# Side-chain swaps in a minibinder against thiamine diphosphokinase

The target is a thiamine diphosphokinase from Clostridia, an enzyme that converts thiamine to thiamine diphosphate. Its site spans several strands and neighboring loops, mixing exposed hydrophobic side chains with many acidic ones. A 77-residue minibinder meets it mainly through helices 2 and 4.

Target sequence: MSTCYIVGAGELTRLPHREAGDLIIAADGGLDGLLAGGILPDLLIGDMDSKSRDFSGETIVFPVRKDETDSFLAYREGVKRGYRDFVLLGGTGGREDHTFANISLLLYAKKQGHSVKMIGKQNSYSVILDGEDVFSGEALSHISVFALGGNAEGVTVRGAEYEAENITLTPEYPLGASNRFVGEPVFISVERGALLIITENTASQN

Starting binder: DVEALLENPDALSAEEVLALARFILRKALRSRNRRRYRRAYRRFVRLMRDRDLSPRYRRKMEAYAAFFEFLERRYER

Structure prediction before any mutation:
């Protein structure tokens, strides 16, 4: 049950908590934040500019003109090494196009049957695909539910301020935005389709 | 079969533990036989207290347990 951490160049407010068997991949500029936090990654993935960095560990270099983002290439390397559980750090707070691509990566990884989430400064991001999950949060903090990649059918939300049973969410009409915890955990399910779940981080979260 | 899986709790991986929690909760929400799944749930929580799970998996397990207790409070009226 080892975790592959992918650390991007965006805002890094939470460092990986390494346990035995975990893999830490710095995606290009993510190396700087890790080193500043006293964490040495196992692997650096980047372009030729990444080779000029003062890092003596394993480095995988790819052509600058590749279509995939550094975070996507890091995910593929983690899969190649046998990891099925992924946490993306440093994936928000920088360029917004990279953040959008990272949300797409969450869906892609989920469709491969992998466990995946992204942790930003103020929010955490996860995907439910044809299934369910339960979330914890402080009362009045936000939990938002969006259809991702298409319509989400048979959506049920229990324990939140606004509940729903067997509704359809569409990507263009975000009815599930800015729901809230009310002192109970929140259950969310979807019978068919994918949901992006965005929760506010709290001081007590890891 | 849920009860068969609970007879050998140490054989379950952390991923299988979460999948079992999801299955029990789904059945408790849909089934008229909620008492059967409530009993299975309580046994599941007891078994998981004794497992050495990673902090991330333990937190997720605790969230499922708390939600099941919320359902019990809501539907015992």
């Amino acid at each position: 049950m080892s975790t592959c951490y992918i650390v991007g160049a965006g805002e890094l407010t939470r460092l990986p908590h390494r346990e035995a068997g975990d893999l830490i991949i710095a995606a290009d500029g993510g190396l700087d934040g890790l080193l500043a936090g006293g964490i040495l990654p196992d692997l650096l993935i980047g372009d030729m500019d990444s080779k000029s960095r003062d890092f003596s560990g394993e480095t995988i270099v790819f052509p600058v003109r590749k279509d995939e983002t550094d975070s996507f290439l890091a995910y593929r390397e983690g899969v190649k090494r046998g990891y099925r559980d992924f946490v993306l750090l440093g994936g928000t707070g920088g360029r917004e196009d990279h953040t959008f691509a990272n949300i797409s990566l969450l869906l892609y990884a989920k469709k491969q049957g992998h466990s995946v989430k992204m942790i930003g400064k103020q929010n955490s991001y996860s995907v439910i695909l044809d299934g369910e999950d339960v979330f914890s949060g402080e009362a009045l903090s936000h939990i938002s539910v969006f259809a991702l990649g298409g319509n989400a059918e048979g959506v049920t939300v229990r324990g939140a301020e606004y509940e729903a049973e067997n509704i359809t969410l569409t990507p263009e009409y975000p009815l599930g935005a800015s729901n809230r915890f009310v002192g109970e955990p929140v259950f969310i399910s979807v019978e068919r389709g994918a949901l992006l779940i965005i929760t506010e981080n709290t001081a007590s979260q890891n | 079969d849920v009860e068969a899986l609970l007879e050998n709790p140490d054989a379950l991986s952390a991923e299988e533990v979460l999948a079992l929690a999801r299955f029990i909760l789904r059945k408790a929400l849909r089934s008229r036989n909620r008492r059967r799944y409530r009993r299975a749930y309580r046994r599941f929580v007891r078994l998981m207290r004794d497992r050495d799970l990673s902090p991330r998996y333990r937190r997720k397990m605790e969230a499922y347990a708390a939600f099941f207790e919320f359902l019990e409070r809501r539907y015992e009226r």

All structures here are predictions, and every verdict on binding is computed from them rather than measured. Each design is compared with the parent sequence, meaning the best one up to that point. Swaps are always in the binder.

## Tyr57Ser/Phe70His

On helix 4, Tyr57 rests against target Met1, and Phe70 against target Gly159 and Glu184. The pair of swaps is predicted to be very harmful, leaving no reliable model of the complex. Both give up hydrophobic surface, though their separate costs are unknown.

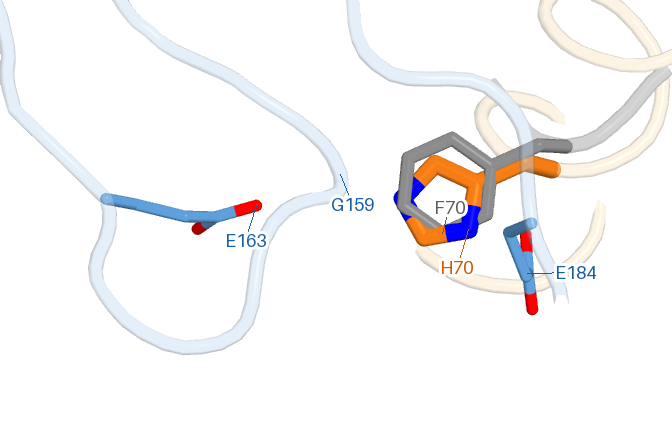
Phe70His near target Gly159, Glu163 and Glu184, with the old side chain in gray, the new one in orange and target residues in blue. The close-ups each come from a single predicted structure, whose polar contacts are dashed; the text follows the consensus of the predictions, so the two can differ.

## Arg30Tyr

Arg30, on helix 2, only grazes target Glu191. With tyrosine, the design comes out behind in the prediction, and its placement becomes uncertain. A positive charge near that glutamate may matter more than the faint contact suggests.

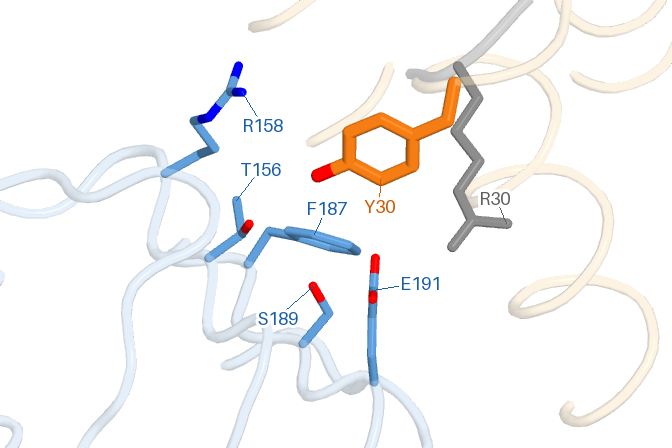
Arg30Tyr with target Arg158, Phe187 and Glu191.

## Ala66Phe

Ala66 of helix 4 lies just within reach of target Pro185. Phenylalanine is computed to be strongly unfavorable. No dependable pose emerges, possibly because the ring needs more room than this spot offers.

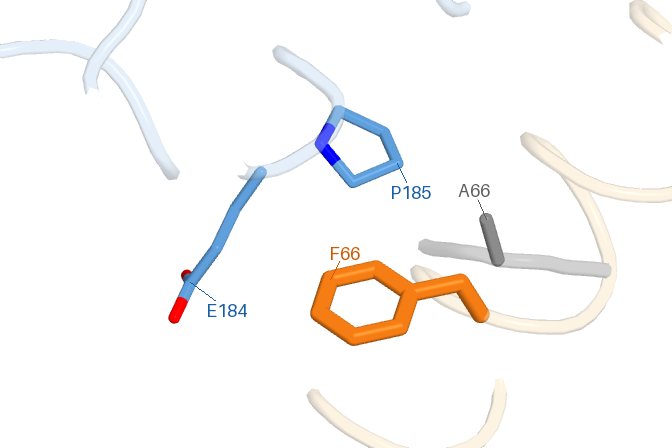
Ala66Phe beside target Glu184 and Pro185.

## Arg30Met

Here the arginine skimming target Glu191 becomes methionine, which is flexible and uncharged. The swap is predicted to impair binding, and the binder's position is again unresolved. Since two differently shaped neutral residues both fall behind, lost charge is a plausible cause.

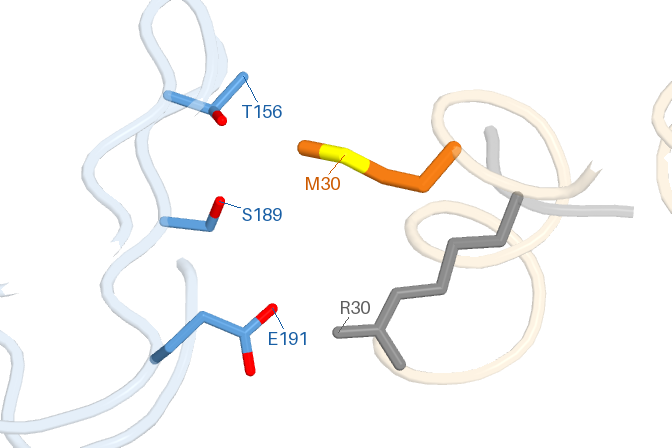
Arg30Met with target Thr156, Ser189 and Glu191.

## Arg30Lys/Tyr57Trp

These swaps replace the arginine near target Glu191 and the tyrosine on target Met1. The design comes out ahead in the prediction and becomes the parent sequence. Trp57 covers target Asp85 and Ser115 as well as Met1, while Lys30 keeps the charge but makes no consistent contact. Broader packing could explain the gain, although neither swap is tested alone.

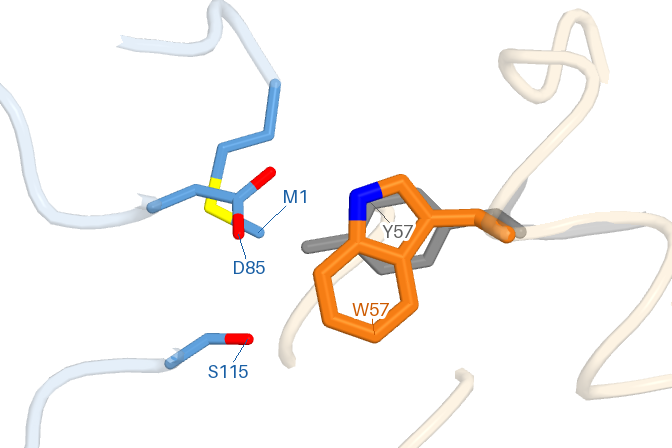
Tyr57Trp with target Met1, Asp85 and Ser115.

## Leu29Val

Leu29 on helix 2 leans on target Phe187. Shortening it to valine is predicted to be harmless, with no clear gain, so the parent sequence stays. Valine still reaches the ring, suggesting that either aliphatic side chain suffices. Elsewhere, binder Arg22 meets target Glu132, and Lys30 forms a salt bridge with target Glu191.

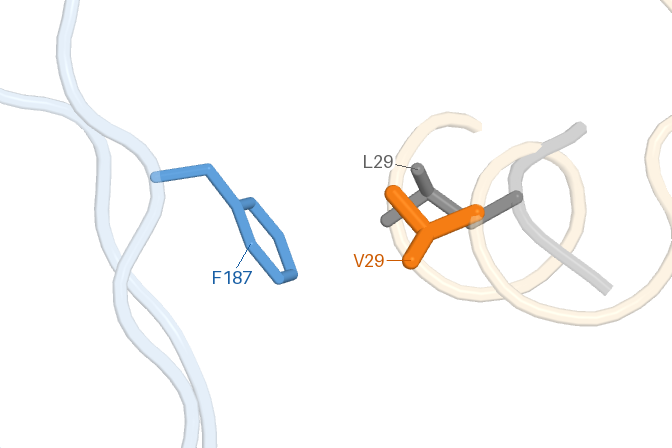
Leu29Val against target Phe187.

## Arg26Tyr

Arg26 of helix 2 lies along target Glu132 and forms a salt bridge with it. Tyrosine is far inferior by the score and yields no trustworthy pose. It cannot replace the ion pair, which probably helps anchor this helix.

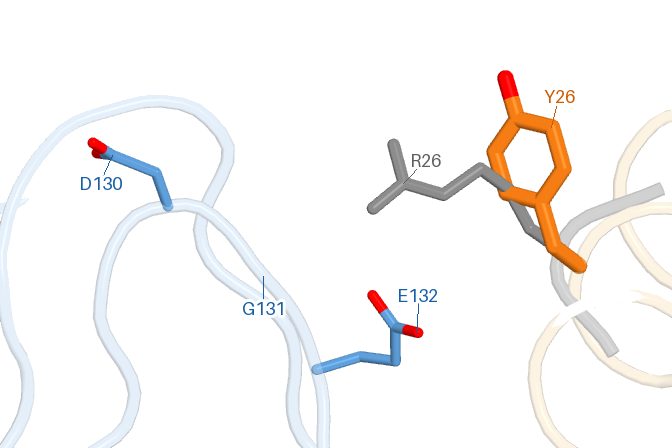
Arg26Tyr near target Asp130, Gly131 and Glu132.

## Tyr64Glu

Tyr64 on helix 4 hydrogen-bonds to target Asp133 and contacts target Val134. Glutamate is predicted to impair binding severely, and the complex is no longer modelled with confidence. The likely trouble is that an acid now faces an acid, with no ring left to cover the valine.

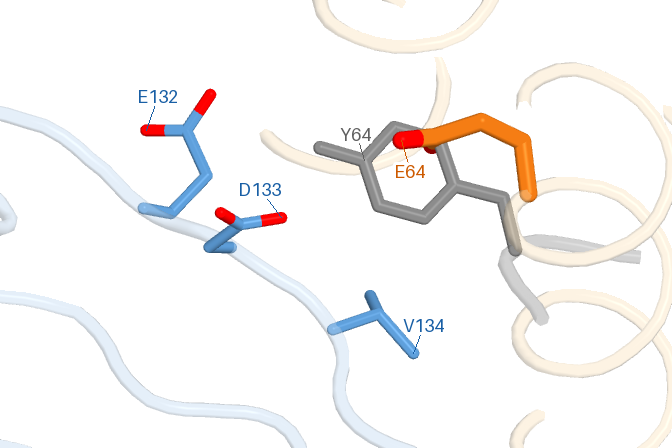
Tyr64Glu with target Glu132, Asp133 and Val134.

## Glu15His/Leu29Val/Asp50Gly/Ala63Glu

In the parent sequence, Glu15 touches target Met1 and Leu29 touches target Phe187. Asp50 sits in a loop without a lasting target contact, and Ala63 brushes target Val134, Ser136 and Pro185. Together the swaps are computed to be favorable, and all four carry forward.

Glu63 packs against target Phe135 and Ser136, hydrogen-bonding to the serine's backbone and side chain. His15 only skims target Met1 and Gly113, Val29 stays on Phe187, and Gly50 remains unengaged. Binder Arg22 and Lys30 gain salt bridges to target Asp133 and Glu191, respectively. The Glu63 bonds are an attractive explanation, but the credit belongs to the group, within which only Leu29Val has been tried alone, to no clear effect.

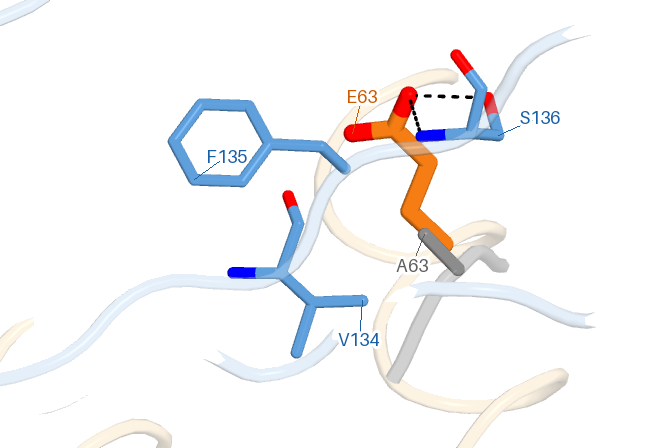
Ala63Glu with target Val134, Phe135 and Ser136.

## Trp57Phe

Trp57 now contacts target Met1, Asp85 and Ser115 and hydrogen-bonds to the aspartate. The smaller ring is predicted to improve binding, giving a new parent sequence. Phe57 retains only Met1, but its neighbors rearrange. Binder His15 hydrogen-bonds to target Asp85. Binder Arg56 leaves Asp85, Val87 and the like-charged Lys117 of the target and bonds to target Thr3 and Tyr5 instead. The benefit may come from this reorganization, since the ring itself touches less.

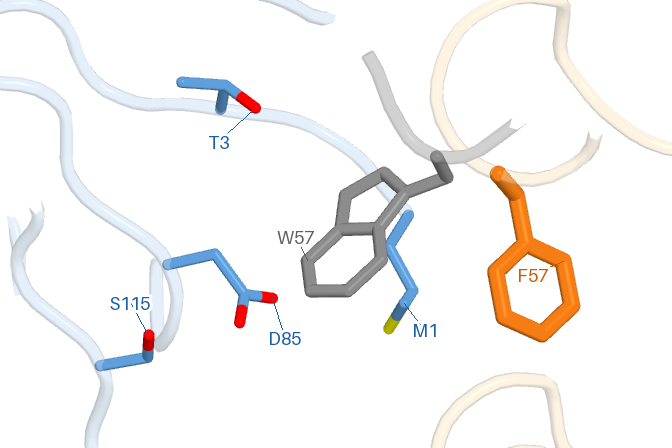
Trp57Phe with target Met1, Thr3, Asp85 and Ser115.

## Ala28Ile

Ala28 on helix 2 has no regular contact with the target. Isoleucine is predicted to be helpful and joins the parent sequence, although it makes no such contact either. Along the helix, Leu18 gains target Met1 and Arg26 gains target Phe187, which Leu25 loses. Arg22 moves away from target Lys110 and trades its salt bridge with target Asp133 for packing. A subtle reseating of the helix is possible, but the contacts do not settle the cause.

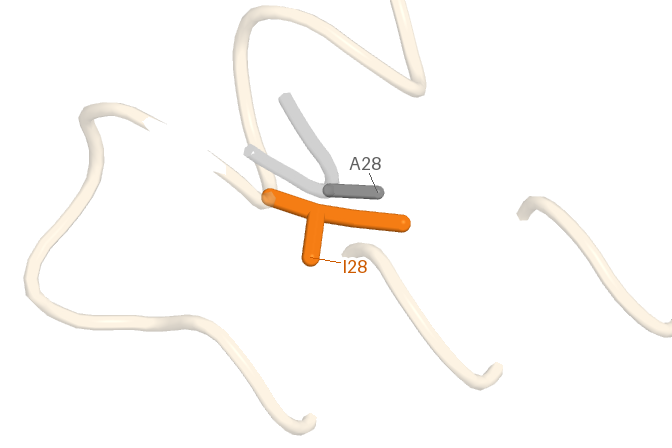
Ala28Ile, with no target residue close enough to be drawn.

## Arg59Asn

Arg59 of helix 4 forms a salt bridge with target Glu19. Asparagine is computed to be about neutral and is not adopted. It does not hold on to the target, and binder Arg56 also loses its bridge to Glu19. These ion pairs appear dispensable, perhaps because water competes for them.

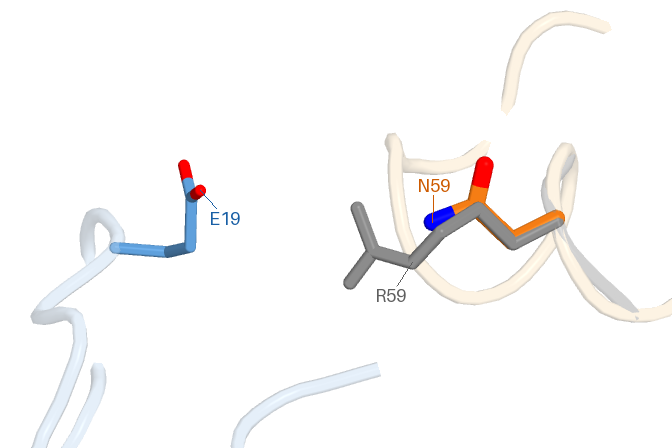
Arg59Asn near target Glu19.

## Phe70Arg

Phe70 lies against target Gly159 and Glu184. With arginine, the design comes out far behind in the prediction. Arg70 touches Glu184 and forms a salt bridge with it, but loses Gly159. Farther away, binder Leu18 leaves target Met1, and Arg56 loses contacts with target His17 and Glu19. A flat ring probably fits over the glycine in a way that an added ion pair cannot replace.

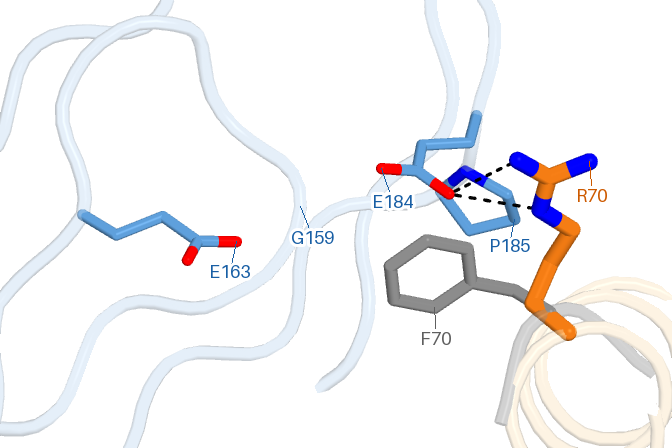
Phe70Arg with target Gly159, Glu163, Glu184 and Pro185.

## Arg59Tyr/Lys60Arg/Glu63Trp/Phe70Tyr

Arg59 and Lys60 pair with target Glu19 and Asp133, respectively. Glu63 runs along target Val134, Phe135 and Ser136, bonding to the serine, and Phe70 covers target Gly159 and Glu184. This combination is computed to be highly unfavorable, with no convincing placement of the binder. Tryptophan may crowd the Ser136 loop while removing the glutamate's hydrogen bonds, but any of the swaps could contribute.

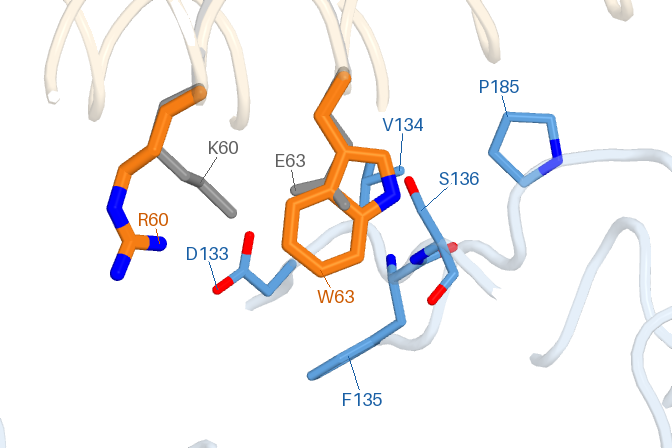
Glu63Trp and Lys60Arg laid onto the parent sequence's pose, with target Asp133, Val134, Phe135, Ser136 and Pro185.

## Phe23Arg/Arg56Gln

Phe23 on helix 2 scarcely reaches target Glu132. Arg56 hydrogen-bonds to target Thr3, Tyr5 and the His17 backbone, and forms salt bridges with target Glu19 and Asp22. The pair comes out roughly level in the prediction, leaving the parent sequence unchanged. Arg23 stays marginal, Gln56 and binder Ser54 settle against target Met1, and Arg59 loses its bridge to Glu19. Either the polar network contributes little or the new packing makes up for it.

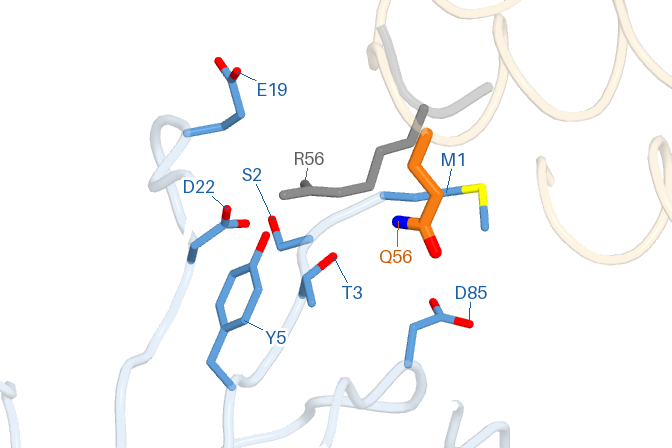
Arg56Gln with target Met1, Thr3, Tyr5, Glu19 and Asp22.

## The resulting design

The best design is the one completed by Ala28Ile. It carries Glu15His/Ala28Ile/Leu29Val/Arg30Lys/Asp50Gly/Tyr57Phe/Ala63Glu, is far superior to the start by the score, and has a confidently predicted interface.

Final binder: DVEALLENPDALSAHEVLALARFILRKIVKSRNRRRYRRAYRRFVRLMRGRDLSPRFRRKMEEYAAFFEFLERRYER

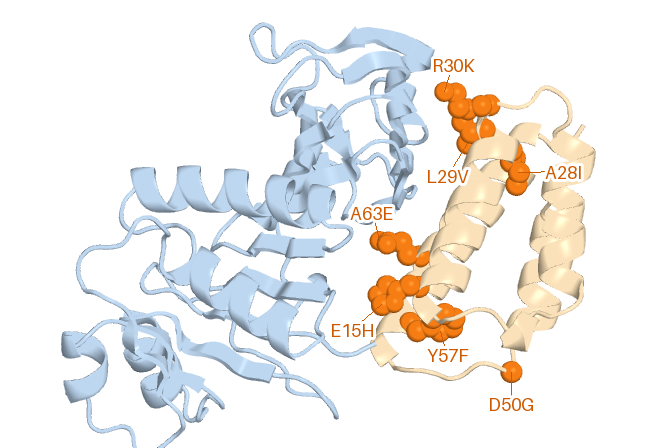
The whole final complex, with the target in pale blue, the binder in pale orange and side chains that differ from the start as orange spheres.

## What this target wants

The predictions favor an aromatic face on binder helix 4. Tyr64 pairs a hydrogen-bond donor for target Asp133 with packing on Val134, and Phe70 covers target Gly159 and Glu184. Between them, Phe67, which is never varied, contacts target Val134, Arg158, Pro185 and Phe187. At position 57, phenylalanine is preferred to tryptophan against target Met1. Glu63 supplies hydrogen-bond acceptors for target Ser136, though its benefit is seen only in combination.

On helix 2, the models favor arginine at 26 for target Glu132 and a positive residue at 30 near target Glu191. Leucine or valine at 29 suits target Phe187, and isoleucine at 28 seems to help indirectly. The binder's salt bridges to target Glu19 look optional.

The swaps to avoid, on these predictions, are those that remove the charge at 26 or 30, put an acid at 64, crowd position 66 with a large ring, or trade the ring at 70 for arginine.